# Mutating a nanobody against a Solidesulfovibrio solute-binding protein

The target is a family 3 extracellular solute-binding protein from Solidesulfovibrio.

Target sequence: MKKCLFRAILALLAMAPCLTGPVRAAGEPVTLFVFDRQPYYHLDSGRPDGGFLLTLAQIVFRRAGVPYRIREMPPGRILATFETEDVNSCAVGWLQTPARQRFARFSAPIYVNKPLGVAVRAPLAAKDGPQPLGDLLKKHWKWGLRLGFSYGQALDAAFAAAPAGTVTRFSDPTIMLRLLAKGRLDAILIEPEELSWLLEREPRLAAAMRFVPLAGAKPRARHIMCDDAVSPDVMRRLDAAIDEILGPASDTIRRTEAMRH

Starting nanobody, numbered sequentially: QVQLVESGGGLVQAGGSLRLSCAASGYTFNILGAGWFRQAPGKEREGVAAMNLITGYTLYADSVKGRFTISRDKGKNTVYLQMDSLKPEDTATYYCAALVPYPKGPIYLHWGQGTQVTVSS

This is the structural model for those sequences.
Amino acid sequence: MKKCLFRAILALLAMAPCLTGPVRAAGEPVTLFVFDRQPYYHLDSGRPDGGFLLTLAQIVFRRAGVPYRIREMPPGRILATFETEDVNSCAVGWLQTPARQRFARFSAPIYVNKPLGVAVRAPLAAKDGPQPLGDLLKKHWKWGLRLGFSYGQALDAAFAAAPAGTVTRFSDPTIMLRLLAKGRLDAILIEPEELSWLLEREPRLAAAMRFVPLAGAKPRARHIMCDDAVSPDVMRRLDAAIDEILGPASDTIRRTEAMRH
Amino acid sequence: QVQLVESGGGLVQAGGSLRLSCAASGYTFNILGAGWFRQAPGKEREGVAAMNLITGYTLYADSVKGRFTISRDKGKNTVYLQMDSLKPEDTATYYCAALVPYPKGPIYLHWGQGTQVTVSS
């Protein structure tokens, strides 16, 4: 009687590890897919070397207690991987769209972009104030866009409908900006954050162009986008860490470290 | 680089008001937040108010809650500190600071030179 009950209790305890299963997210690093895009992300030989969104994302993962490793990958390949695979991965600073929500989950925002606009060659910038993209496209300009970038559904569709030869795509934004300054391009679609960073490094180019805001462009939230292999608990910990850094739980008012550098 | 310039300090009677401004110039797009700090003679620097520029959340030291208000002008890269119901204990040099991502955590990396606030009895 007592020995049979003790054996039954031991059998239940021996089966307990099988019922709880390993928490893979706690032991296996999340892969962070990143590409080089100043000022957001900077890599040196595939290793993080700056960029304020990459730096912030690493702080978020560390604060959340989520192990991670960084892997460099072009943005088009990052998106294709998310659409077809679940490899326990996240991508930093991606727009949340209905299409992407079908295959990925999104953190709370880590950044909000200023409204998107156009760097226009100075002689062609005739009007002050925001311009509709449709009006700019009627001007038969030569456009530079980033290779493998999405600018949102409406803008992507507008450029896809443009006549053949309207758009040239570039992997290097420095080349694109110099071609604009030389008159080999008439316009480039660019975020103010990126344009300001490029011009700070080459201030002599600033006189050759003007920033033209796009009419109806709004600030756009950037998120940590994760595949379905990343557990809901990891997503909740990422969100809690974001709130600690950026939200009401922040202790930034008490921080005085590095007041003088 | 980033420069921060405070203005709006001065001498004021107890119960009076002042509005401090902090204007940022240079590369500002990596700034996550702004803070106001103060230091009285012989005391440690202390945080007064902070704003997260991504979310808009604000934080205040207990000693200034209900009297001070942090705000911003998004168009001018300027953050304000409205100081009402001022007390002699509020006498200090006031500094603005910019919070940025840094490898070990967000830090106030950029600081203004400070503006003096003196509250007389």

Every structure and outcome here is a computational prediction, and none has been confirmed by experiment.

## CDR3 and the neighboring loops

With G105L in place, the binder is predicted to bind much worse. Its G105, in CDR3, only grazes target I59, and the mutant has no reliable bound structure. Glycine allows backbone angles that other residues resist, so the loop may need that freedom or lack room for leucine. The starting sequence remains the working design.

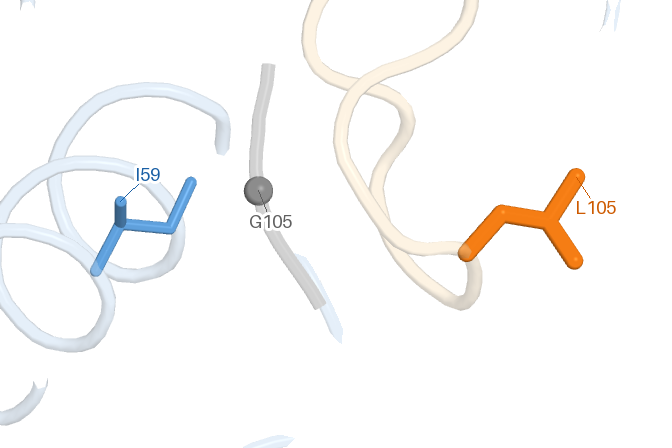
G105L overlaid on the earlier pose near target I59, with the old residue gray, the new one orange and the target blue. These views use one predicted model apiece and draw its polar contacts as dashes; only those that persist from model to model count as bonds in the text.

The L109D mutant's predicted engagement with the target fades. Binder L109 has no consistent target contact, yet the aspartate version cannot be placed with confidence. Contacts don't explain this, though a new charge could disturb how CDR3 folds. The mutation is dropped.

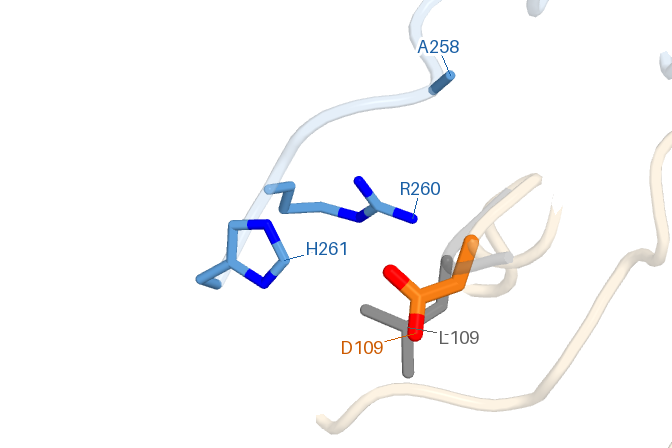
L109D with target A258, R260 and H261.

Grafting N30Q, L59A and P106F onto the working design loosens its modelled grip. Binder Q30 meets target F52 as the asparagine did, but the short A59 loses target I253. Binder F106 keeps target I59 and adds L56 and I245, while giving up the backbone hydrogen bond to target R255. Binder F29 also loses its backbone bond to target Y111. The added hydrophobic contact may not repay these losses, and all three mutations are discarded.

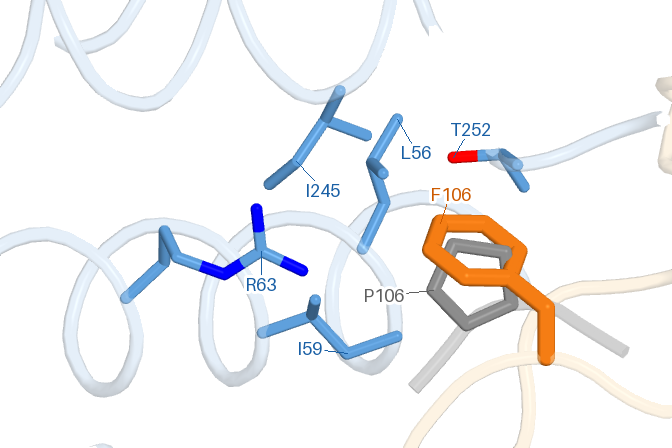
P106F among target L56, I59, R63, I245 and T252.

## Contacts along CDR1 and CDR2

With F29T, predicted binding is far worse. Binder F29 lies against target K114, P192, E193 and S196, with its backbone bonded to target Y111. The mutant has no dependable pose, plausibly because a small, branched threonine cannot cover the surface that the ring did. Phenylalanine stays.

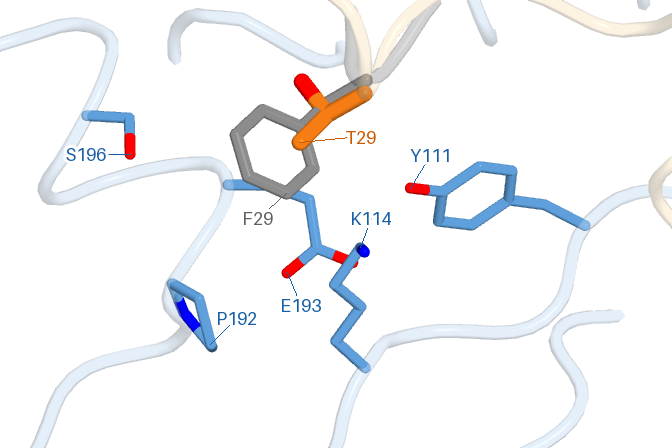
F29T overlaid on the earlier pose beside target Y111, K114, P192, E193 and S196.

For the N30I and I107N double mutant, computed engagement drops sharply. Binder N30 had rested on target F52, while binder I107 had no lasting partner. Isoleucine might seem a natural match for a phenyl ring, but there is no trustworthy complex to inspect, and either mutation could be responsible. Neither is kept.

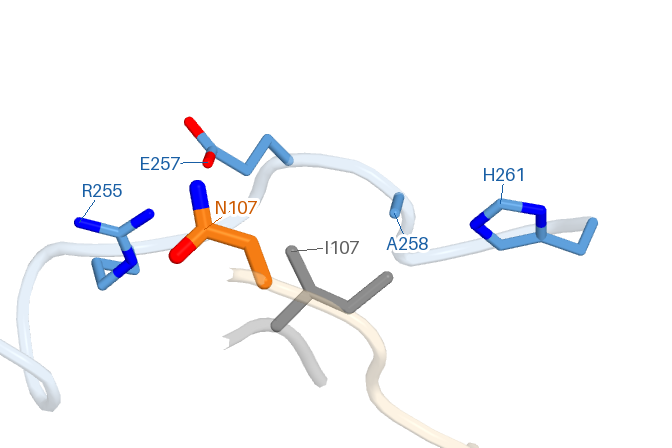
I107N overlaid on the earlier pose near target R255, E257, A258 and H261.

Adding L59V and I107L greatly weakens the predicted grip and leaves the binder's placement uncertain. Valine may be too short to keep binder L59's contact with target I253, while moving the branch point at binder position 107 could reshape CDR3. Both swaps look conservative, yet the pair is rejected.

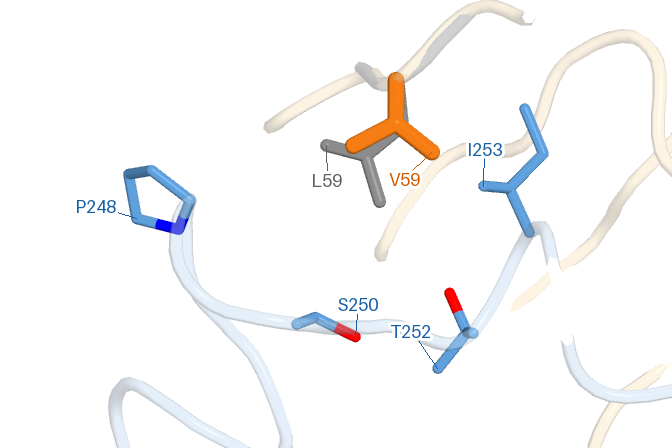
L59V overlaid on the earlier pose near target P248, S250, T252 and I253.

With F29Y in place, the binder is expected to bind better. The ring keeps target E193 and S196 and trades K114 and P192 for P39, F52 and W197, while the backbone bond to target Y111 survives. Tyrosine also forms a hydrogen bond to target E200. It probably suits this patch because it offers a ring to the nonpolar residues and a hydroxyl to the carboxylate. This mutant becomes the working design.

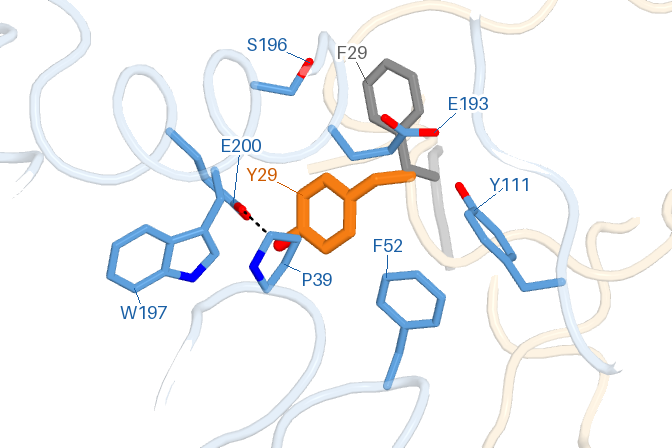
F29Y with target P39, F52, Y111, E193, S196, W197 and E200.

## The aromatic contacts and the CDR3 tip

The mutant carrying Y27W, A50S and L109F engages far more weakly in the prediction. Binder Y27 lay against target S196 and E200, whereas W27 merely brushes target K114. Binder S50 meets target P248, and binder F109 picks up target I253 and M259. The whole pose shifts, however, and contacts with target Y111 and L56 are lost. The larger rings may force a poorer fit, though their effects can't be separated from the serine's. None carries forward.

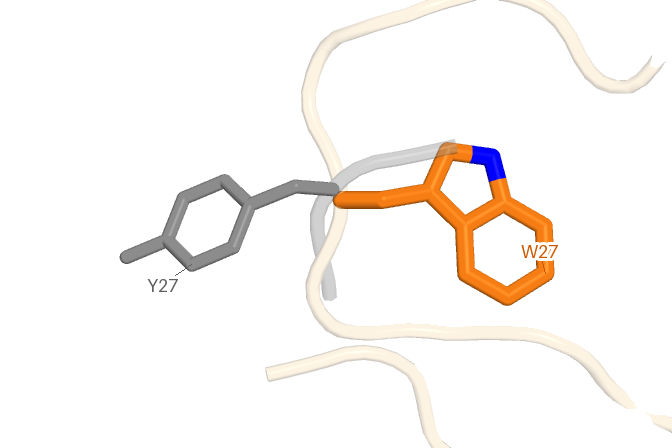
Y27W, with the old binder overlaid on the new pose.

Grafting on Y57F and L109D loosens the modelled grip considerably. Binder F57 covers target G247 and P248 just as tyrosine did, and binder position 109 still has no steady partner, so the contacts offer no explanation. L109D was unfavorable alone, which makes it a suspect without clearing Y57F. Both are dropped.

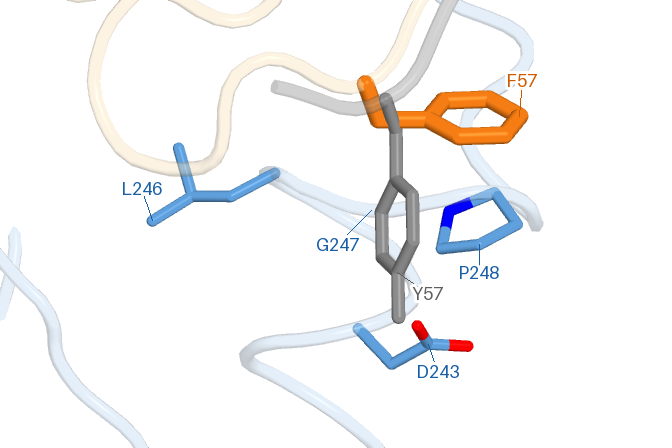
Y57F beside target D243, L246, G247 and P248.

With Y29F, I107L and L109Y together, expected binding is much worse, and no convincing pose emerges. Going back to phenylalanine removes the hydroxyl available to target E200, which probably accounts for part of the loss. Binder I107 touches target M259 in the working design, so the CDR3 mutations may contribute too. The working design is unchanged.

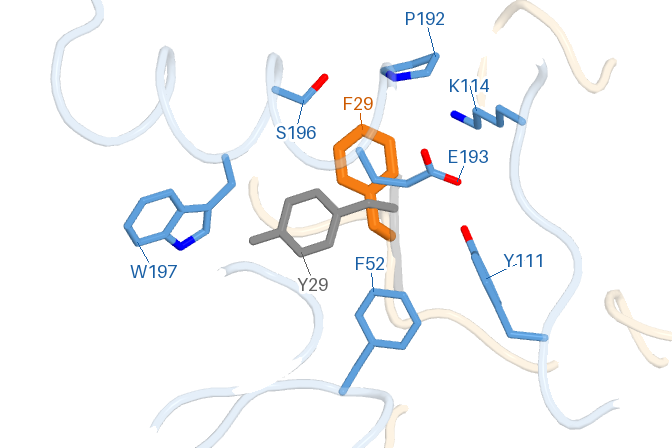
Y29F with target F52, Y111, K114, P192, E193, S196 and W197.

The K104E mutant's predicted engagement falls steeply. Binder K104 only skims target R62, so a negative charge here looks attractive, but the glutamate finds no stable partner. Elsewhere, binder P101 loses target L56, and binder R45 ends up near the similarly charged target R260. Those changes may outweigh new CDR2 contacts with target P248 and D251. Lysine is retained.

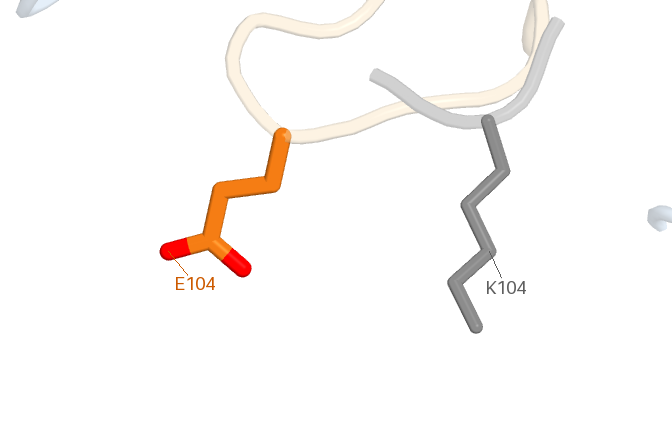
K104E, with the old binder overlaid on the new pose.

Introducing Y29F and G105D greatly loosens the computed grip, leaving no reliable pose. The binder again gives up the hydroxyl near target E200, and aspartate replaces the glycine beside target I59. Taken with G105L, this suggests that the turn needs glycine's small size or flexibility, although G105D is not tested alone. Neither mutation stays.

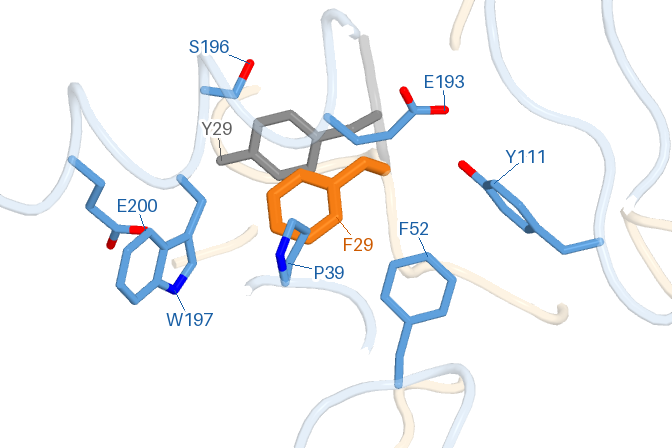
Y29F with target P39, F52, Y111, E193, S196, W197 and E200.

## The loops around target F52 and Y111

With N30G and N52S in place, the binder is predicted to bind far better. Binder N30 sat against target F52, whereas G30 only lightly touches target F52 and Y111. Binder S52 keeps the hydrogen bond to target L246's backbone but no longer packs against that residue. Binder Y29 loses its backbone bond to target Y111, while binder T28 gains one to target K114 and binder I54 reaches target P109. Smaller residues may let the loops settle more comfortably, though the credit belongs to the pair. Both join the working design.

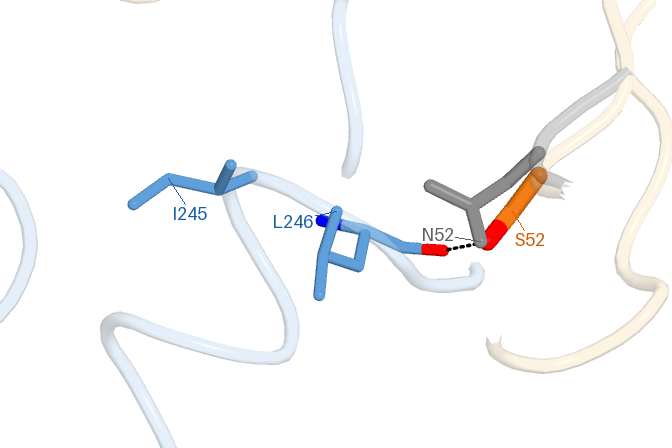
N52S next to target I245 and L246.

The I54V, L99K and P101V mutant's modelled engagement strengthens. Binder V54 leaves target L246 and lies along target P109, I110 and Y111, while binder V101 keeps proline's contacts with target F52, T55 and L56. Binder K99 exchanges leucine's contact with target T252 for a salt bridge to target D251, which also gains a hydrogen bond from binder Y57. Binder S52 loses its bond to target L246. Charge pairing is an appealing explanation for the gain, but no mutant isolates it. All three carry forward.

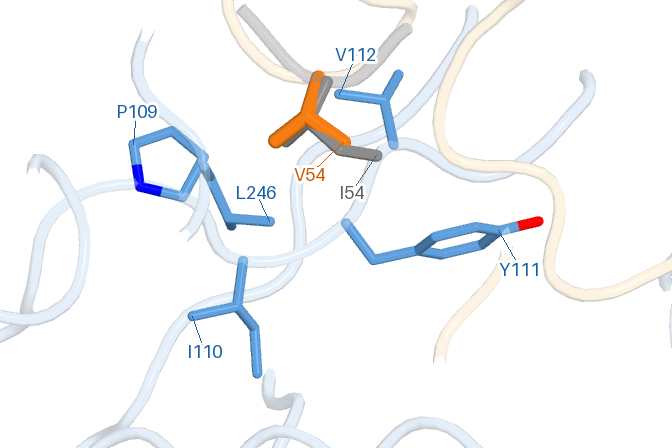
I54V with target P109, I110, Y111, V112 and L246.

Grafting Y29V and V101A onto the working design weakens its predicted grip. Binder V29 still reaches target P39, F52 and E193, but loses S196, W197 and the hydrogen bond to E200. Binder A101 holds only target L56, giving up F52 and T55. Both side chains seem too short to span their patches, and the mutant is set aside.

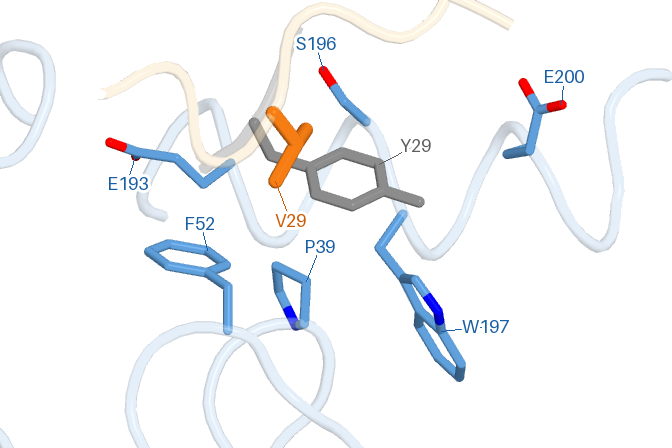
Y29V among target P39, F52, E193, S196, W197 and E200.

## The interface as a whole

The best design carries F29Y, N30G, N52S, I54V, L99K and P101V. Its interface is modelled with confidence, and its predicted binding is far better than the starting nanobody's.

Final sequence: QVQLVESGGGLVQAGGSLRLSCAASGYTYGILGAGWFRQAPGKEREGVAAMSLVTGYTLYADSVKGRFTISRDKGKNTVYLQMDSLKPEDTATYYCAAKVVYPKGPIYLHWGQGTQVTVSS

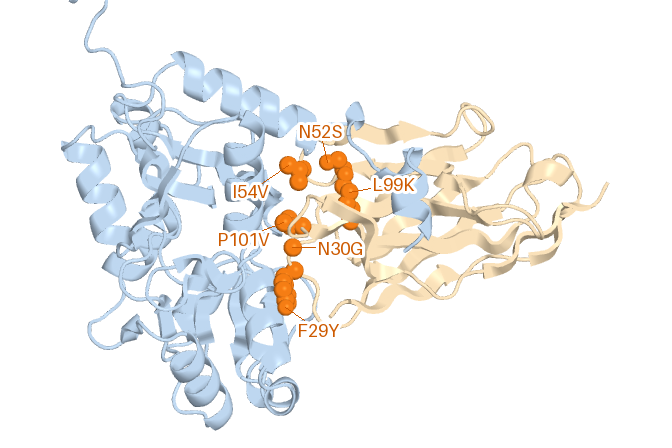
The final complex, with the target pale blue, the binder pale orange and the mutated side chains as orange spheres.

The clearest preference in the predictions is for tyrosine at binder position 29, with its ring against target P39, F52 and W197 and a hydrogen bond to E200. They also favor small residues at binder positions 30 and 52, as a pair. Another favored combination puts valine at 54 along target P109 to Y111, valine at 101 on the target's F52 to L56 helix, and lysine at 99 facing target D251. Binder Y57 and Y108 hydrogen-bond to that same aspartate, while binder Y27 and L59 add packing.

The predictions disfavor shrinking binder residue 29, replacing G105, reversing the charge of K104 or putting aspartate at 109. Those last three binder positions hardly contact the target, so a CDR3 residue with few contacts should not be assumed free to change.